# Designing a nanobody against an AraC domain protein

The target, an AraC domain transcriptional regulator from Eubacteriales Family XIII. Incertae Sedis (possibly one domain of it): MATLYDKNYELPKGCYGLTKPTYIVVTARIRAYPEFKRKIARIDDKSEINLTEDDILAKNCMQAFVDAIEAGTAWISEEYREPIWKYAIKHYEHGVTWEDIAEEYHYSSSHLRLQYVKFVYGVAFELGEII

The starting nanobody: QVQLQESGGGLVQAGSSLRLACAATGSVSRIKLMGWYRQAPGKQRGMVAIINSRGRTKYADSVKGRFTISRDNAKNTVYLQMNSLKPEDTATYYCHASQFNFEGDTLSSVNYWGQGTQVTVSS

Backbone model:
């Protein structure tokens, strides 16, 4: 996919520790955010009698990813947080493209792609994938 | 609503230290990011240091190694310890806080600013 690894982009200043393998892994985790939210909600809907130790462990693990992904948004430049978040959540499951986001929010797609790299870097940092 | 109250500014000699404090009151449970920005006359307001709700910090290059941001969760207060102050650090320092709201594919935020506290560093 063109947006997963843009051949023509340069890493933004301060993102030099973001390797291609880390970008791929962290992007995959971001794409799973809607699934994590749905699975957590299903666990939360269980009665206490039906709640297993495996359910508690799974929820804690998925919640840690949710928390890190949300915290990663703080590293995006403020004016781009909304469009970057919408892309991140809707791209994989709903086919939303950078061109769709650029048209809706009136930004250039190249600026949006650079801000997305900041987001991926931020999430990697929150997950401990970058020191 | 969040209210931010800064304190700790002043006039000091180069090489001195100061500690700024910013106390947050009101709807503080949704604050995801707090930090300090500064603005010198004729300059744009710039980030100095930020800290998120998980304790992760970021600093402007010009202050790394000299300034430390920290948080006291019990008091909902962030601090900026400013060591080895230089005349170039002279500015009005503003406390900033952001509340984030995540609703599906929509992220919205509300920003709050303090009134500012003056830091003046004489040579």
């Amino acid at each position: 996919m063109a947006t997963l690894y843009d051949k023509n982009y340069e890493l933004p200043k301060g993102c030099y520790g973001l390797t291609k393998p880390t970008y791929i892994v962290v992007t995959a985790r971001i794409r799973a955010y809607p699934e994590f939210k749905r699975k957590i909600a299903r666990i939360d809907d269980k009665s206490e009698i039906n709640l297993t130790e495996d359910d508690i462990l799974a929820k804690n693990c998925m919640q840690a990813f949710v928390d890190a992904i949300e915290a990663g948004t703080a590293w995006i430049s403020e004016e781009y947080r909304e469009p970057i978040w919408k892309y991140a959540i809707k791209h994989y499951e709903h086919g939303v493209t950078w061109e769709d986001i650029a048209e809706e929010y009136h930004y250039s797609s190249s600026h949006l792609r650079l801000q997305y790299v900041k987001f991926v870097y931020g999430v990697a940092f929150e997950l401990g994938e970058i020191i | 609503q969040v209210q931010l109250q800064e304190s700790g500014g002043g006039l000091v000699q180069a090489g001195s230290s100061l500690r700024l404090a910013c106390a947050a009151t009101g709807s503080v449970s949704r604050i995801k990011l707090m930090g300090w920005y500064r603005q010198a006359p004729g300059k744009q307001r710039g980030m100095v240091a930020i800290i998120n709700s998980r304790g992760r910090t970021k600093y402007a290059d010009s202050v790394k190694g000299r300034f430390t941001i920290s948080r006291d969760n019990a008091k909902n207060t962030v601090y900026l310890q400013m060591n080895s102050l230089k005349p170039e650090d002279t500015a009005t320092y503003y406390c900033h806080a952001s509340q984030f709201n995540f609703e599906g594919d929509t992220l919205s935020s509300v920003n709050y600013w303090g009134q500012g506290t003056q830091v003046t560093v004489s040579s």

The starting site is largely helical. The binder's CDR3 covers target T73, A74, R81 and W85, CDR2 reaches W75, F125 and E126, and CDR1 meets A74. Numbering runs sequentially along each chain, without an antibody scheme. All structures and binding effects here are model predictions, untested by experiment.

Each round mutates the baseline, the best design so far. Mutated positions belong to the binder, and the residues they contact belong to the target.

## CDR3 and the helical face

Round 1. T57 grazes W75, F100 rests against A74 and R81, and the G104 backbone hydrogen-bonds to W85. What does T57I/F100P/G104P do?

Prediction: It ranks worse, so the baseline stays. I57 still grazes W75, but P100 loses its hold and P104 merely brushes I89, without the hydrogen bond. Proline probably lacks the reach at 100 and may constrain the loop.

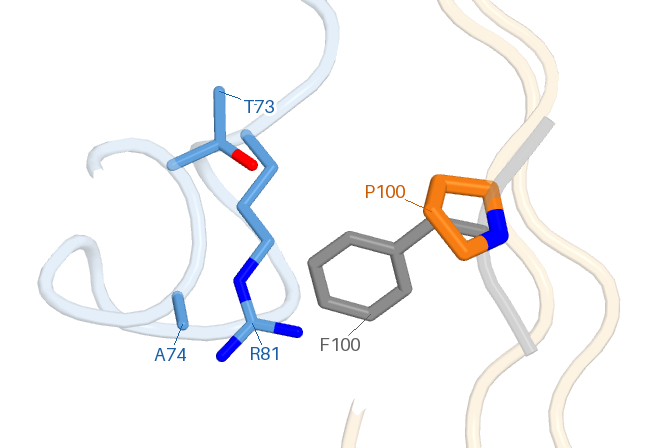
F100P near T73, A74 and R81, with old side chains gray, new ones orange and target residues blue. Throughout, dashed lines are the polar contacts of just the one model drawn; the text counts only contacts that most of the models share.

Round 2. L107 lies against T73, R81 and W85. How does replacing it along with T57 and F100, in T57S/F100K/L107R, turn out?

Prediction: The variant ranks far worse, and no reliable complex emerges. Two hydrophobic side chains become positive near target R81, which plausibly costs packing and adds repulsion.

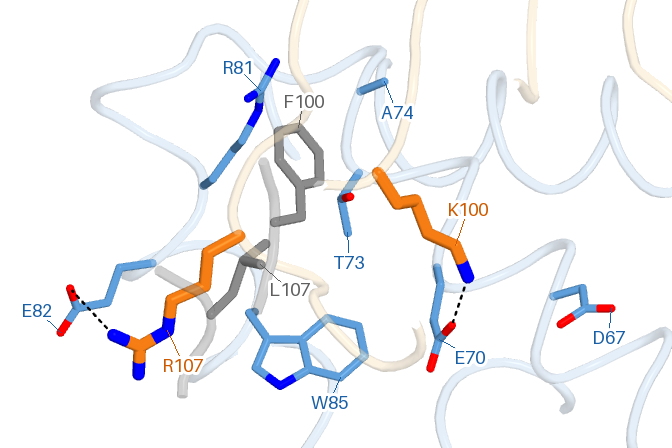
L107R and F100K around target T73, A74, R81 and W85.

## CDR2 and the W75–F125 patch

Round 3. L33 touches A74, and N52 hydrogen-bonds to E126. R56 lies against F125 and E126, bonding to the former's backbone and forming a salt bridge with the latter. What follows from L33I/N52L/R56V?

Prediction: The design is predicted to bind more tightly and becomes the baseline. I33 keeps A74, L52 meets A74 and W75, and V56 sits against W75 and F125. Covering these nonpolar surfaces may outweigh the lost polar bonds, including binder N111's to E78, though no mutation is tested alone.

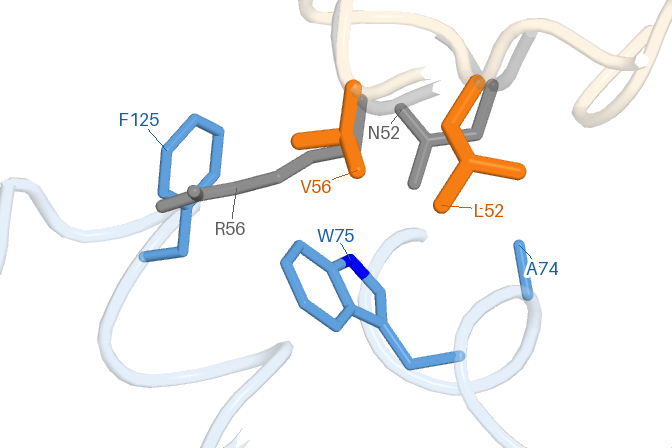
R56V and N52L beside target A74, W75 and F125, with the old binder laid onto the new pose.

## The CDR3 tip

Round 4. F102 contacts E70, T73 and W85, G104 bonds to W85, and D105 touches I89 and pairs with K90. Where does F102Y/G104R/D105E land?

Prediction: It ranks about the same and is not kept. Y102 retains its packing and adds hydrogen bonds to T73 and the E70 backbone, while CDR2 gains contacts with target N8, Y9 and E10. However, R104 finds no lasting partner and E105 keeps only I89, so gains and losses may cancel.

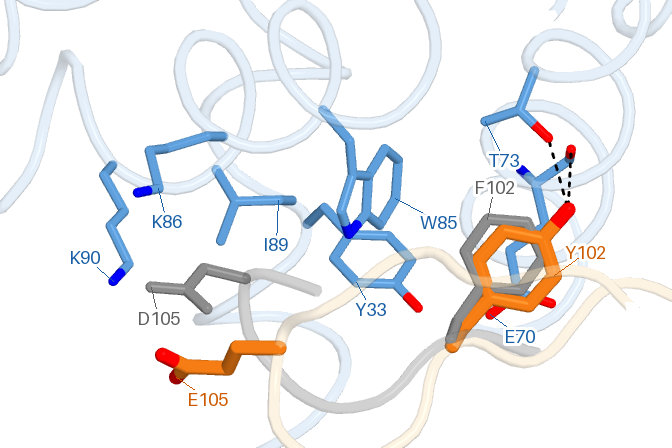
F102Y and D105E with target E70, T73, W85, I89 and K90.

## CDR1 and CDR3 around E70 and R81

Round 5. K32 lies along E70 and A71, while S109 has no regular partner. What is the effect of K32Y/S109T?

Prediction: This pair ranks better and is carried forward. Y32 covers the same residues, and T109 lightly touches E78 and R81. A rigid ring may fit this surface better than flexible lysine, but threonine could also contribute.

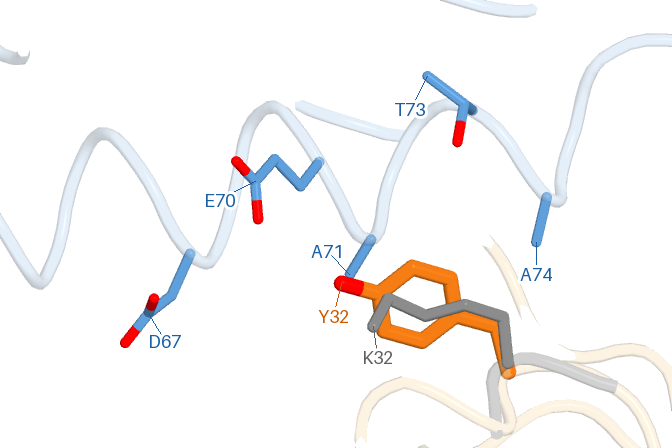
K32Y beside target E70 and A71.

Round 6. R30 skims E70, and F100 now covers T73, A74 and R81. How does R30K/F100Y compare?

Prediction: It is predicted to bind more weakly, and the baseline stands. K30 forms a salt bridge with E70, and Y100 keeps its packing while hydrogen-bonding to R81. These contacts do not explain the decline, although new polar bonds must repay the cost of shedding water.

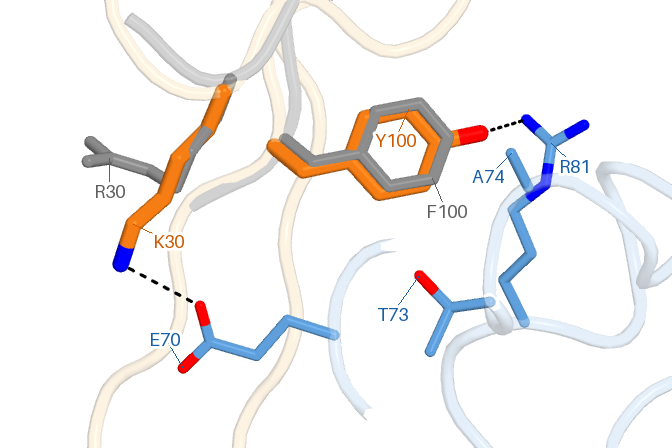
F100Y and R30K with target E70, T73, A74 and R81.

Round 7. Y32 rests on E70 and A71, while R54 contacts F125 and E126 and bonds to the E126 backbone. F100 is as before. What happens with Y32I/R54S/F100I?

Prediction: The design ranks worse and is dropped. In a shifted pose, I32 keeps both partners and S54 hydrogen-bonds to E126, but I100 holds only R81 and binder L52 leaves W75. Binder R30 pairs with E70 but nears the like charge of target K37. Reduced hydrophobic coverage is a plausible cause.

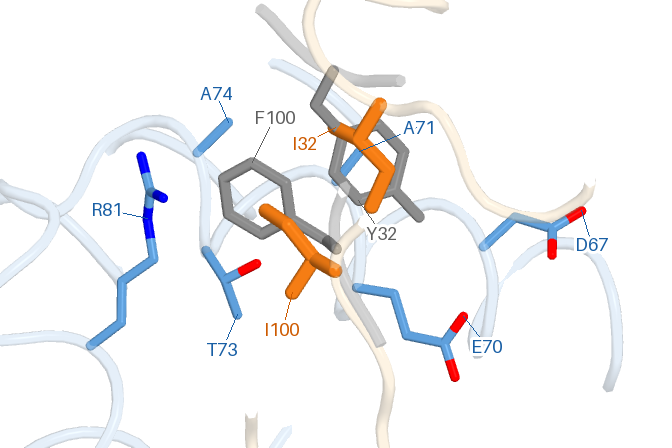
Y32I and F100I near target E70, A71, T73, A74 and R81.

Round 8. R30, Y32 and F102 all reach E70, with F102 also against T73 and W85. What comes of R30Y/Y32I/F102R?

Prediction: It ranks far worse, with no dependable binding position. Losing the rings at 32 and 102 may remove packing that arginine cannot replace, even beside acidic E70.

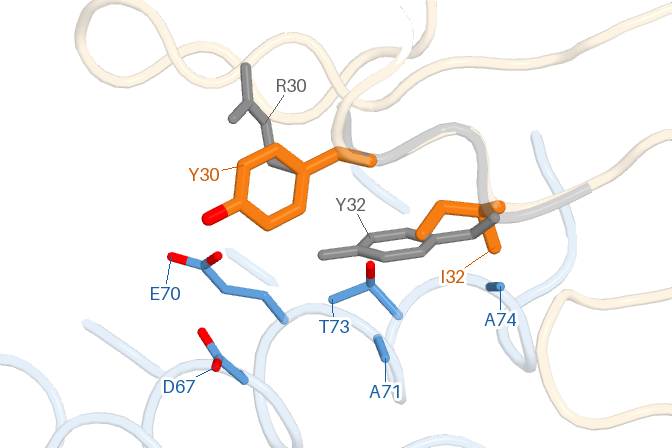
Y32I and R30Y near target E70 and A71, with the variant laid onto the baseline pose.

Round 9. Y32 and F100 cover the surface from E70 to R81, and D105 meets I89 and K90. How does Y32V/F100L/D105Y fare?

Prediction: Binding is predicted to be far weaker, and the model cannot place the nanobody with confidence. Two rings shrink and the K90 salt bridge becomes impossible, but their separate costs are unknown.

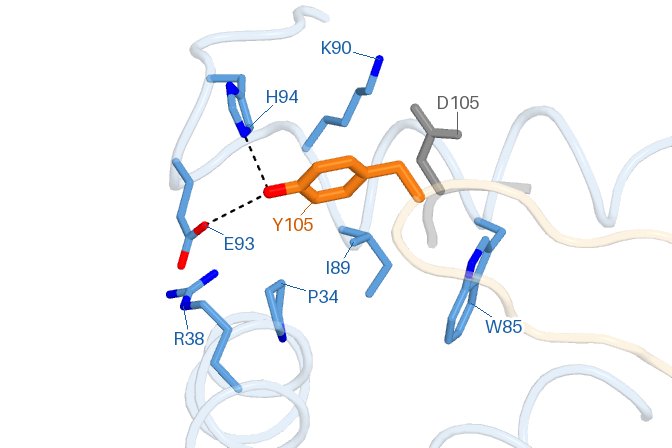
D105Y near target W85, I89 and K90.

## The edge of CDR1 and the F125 contact

Round 10. R30 only skims E70, while V56 nestles against W75 and F125. What does R30G/V56I change?

Prediction: It ranks worse and is set aside. G30 makes no lasting contact, and I56 has the same partners as valine. Glycine may loosen CDR1, or isoleucine may fit less well; the contacts do not decide it.

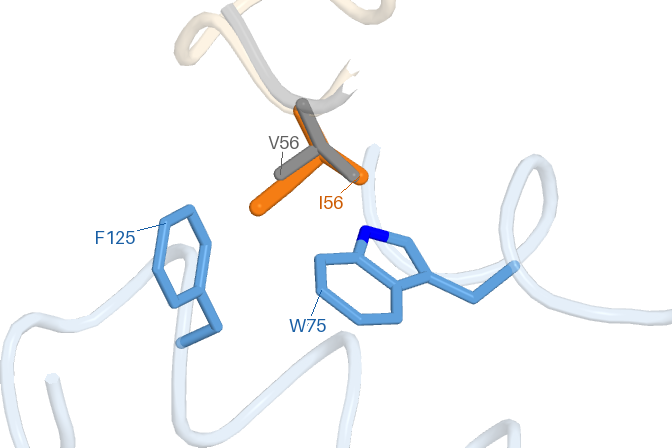
V56I against target W75 and F125.

## The loops together

Round 11. R54 meets F125 and E126, while F102 and L107 share T73 and W85. What results from R54T/F102Y/L107D?

Prediction: The variant ranks far worse, without a trustworthy pose. Y102 appeared in round 4 with no net loss, so suspicion falls more on D107, a charge where leucine covered W85. T54 may also matter.

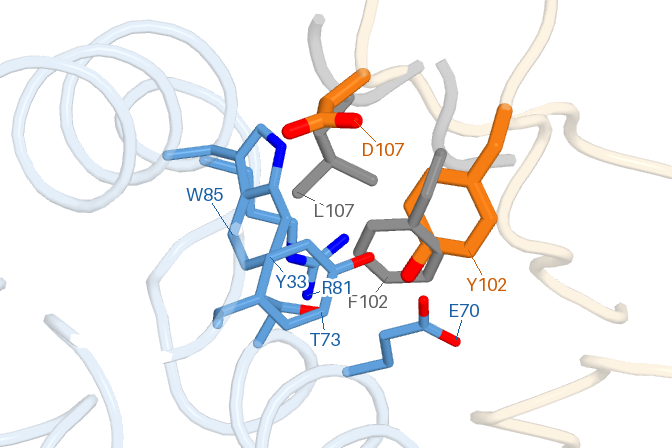
F102Y and L107D near target T73, R81 and W85, with the variant laid onto the baseline pose.

Round 12. Y32 contacts E70 and A71, L52 touches W75, and F100 spans T73, A74 and R81. What about Y32G/L52Q/F100L?

Prediction: It is predicted to bind far more weakly, and its placement is uncertain. All three loops give up nonpolar surface at once, probably too much for the remaining contacts to offset.

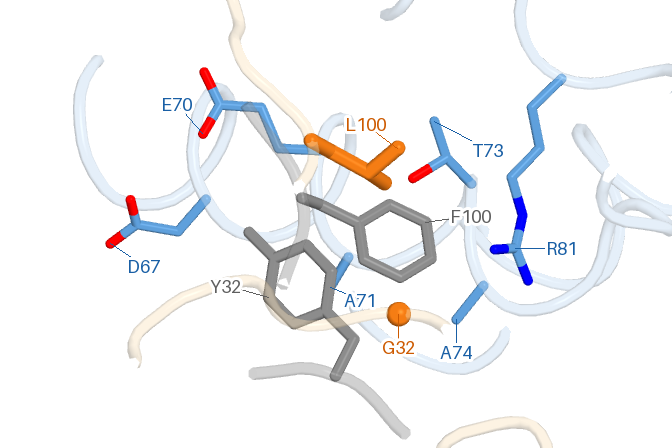
F100L and Y32G near target E70, A71, T73, A74 and R81.

Round 13. F100 leans on R81, and T109 brushes both R81 and E78. How does F100Y/T109F rank?

Prediction: It ranks far worse, yielding no credible complex. Y100 accompanied a smaller decline in round 6, so bulky F109 may be crowding these charged residues.

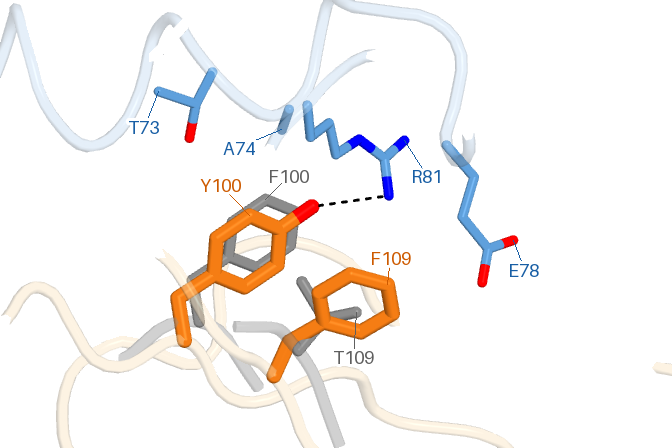
F100Y and T109F around target A74, E78 and R81.

Round 14. Y32 sits on E70 and A71, L107 on T73, R81 and W85, and T109 lightly on E78 and R81. What does Y32S/L107R/T109N bring?

Prediction: Again the design ranks far worse, and the model settles on no reliable arrangement. As in round 2, arginine at 107 may conflict with R81, and here the ring at 32 is also gone.

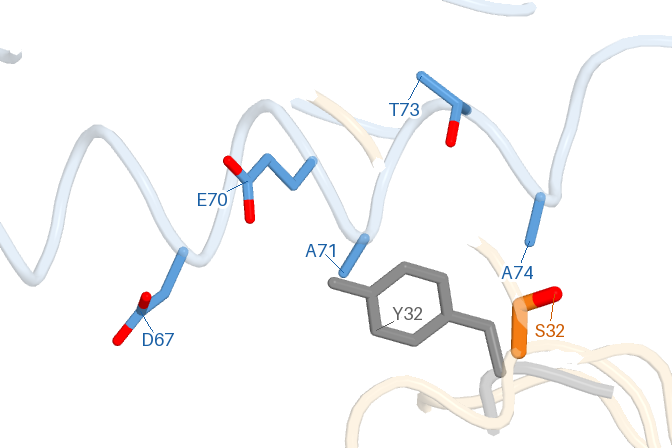
Y32S near target E70 and A71, with the variant laid onto the baseline pose.

Round 15. R54 contacts F125 and E126, K58 has no regular partner in this baseline, and D105 meets I89 and K90. What is the result of R54S/K58N/D105Q?

Prediction: The design ranks better and becomes the baseline. The pose shifts, with S54 touching F125 and hydrogen-bonding to E126. Q105 keeps I89 and gives up K90, its backbone taking over G104's bond to W85. N58 meets L11 and P12, while binder Y37, M47 and L52 reach target Y5, Y9 and L11, respectively. This wider footprint may explain the gain, but S54 also appeared in round 7's decline, and no single mutation can take the credit.

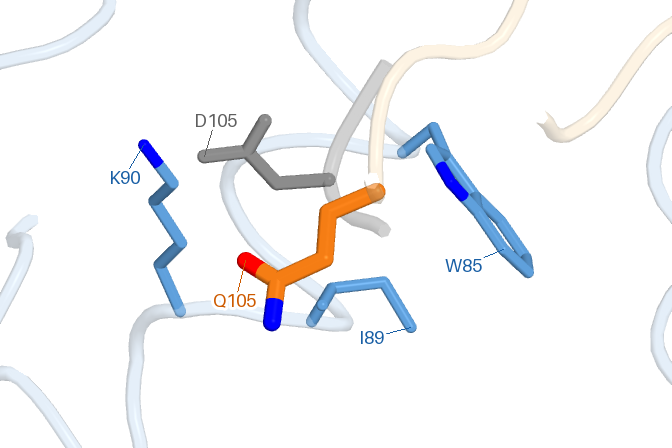
D105Q beside target W85, I89 and K90.

## What the target wants

The best design combines rounds 3, 5 and 15, ranks far better than the start and has a confidently predicted interface: QVQLQESGGGLVQAGSSLRLACAATGSVSRIYIMGWYRQAPGKQRGMVAIILSSGVTNYADSVKGRFTISRDNAKNTVYLQMNSLKPEDTATYYCHASQFNFEGQTLSTVNYWGQGTQVTVSS

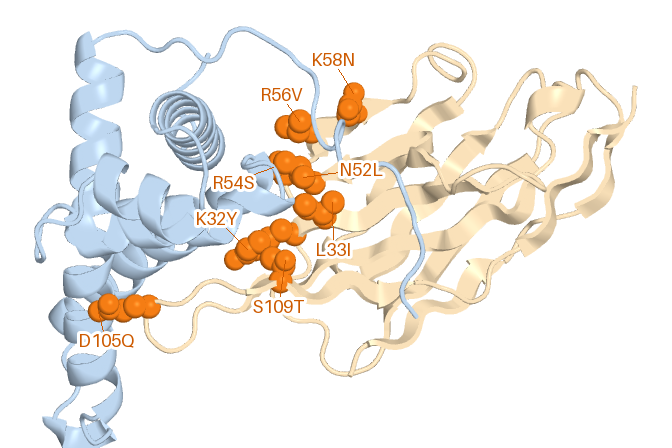
The final complex, with the target pale blue, the binder pale orange and side chains that differ from the start as orange spheres.

The predictions favor a hydrophobic core in CDR3: phenylalanine at 100 over target T73, A74 and R81, an aromatic ring at 102 over E70, T73 and W85, and leucine at 107 against R81 and W85. They also favor tyrosine at 32 beside E70 and A71, and aliphatic side chains at 33, 52 and 56 for A74, W75 and F125.

Around this core, neutral polar residues suit the best design: S54 at E126, N58 at L11 and P12, and Q105 at I89, with binder N111 bonding to E78. The target's N-terminal loop offers more surface, with Y5 meeting binder framework residues Y37, R45 and W113.

The predictions argue against charge at 107, smaller side chains at 32, bulk at 109 and every tested replacement of F100, though each was tried only alongside other mutations. Overall, they favor keeping nonpolar surfaces covered over adding hydrogen bonds or salt bridges.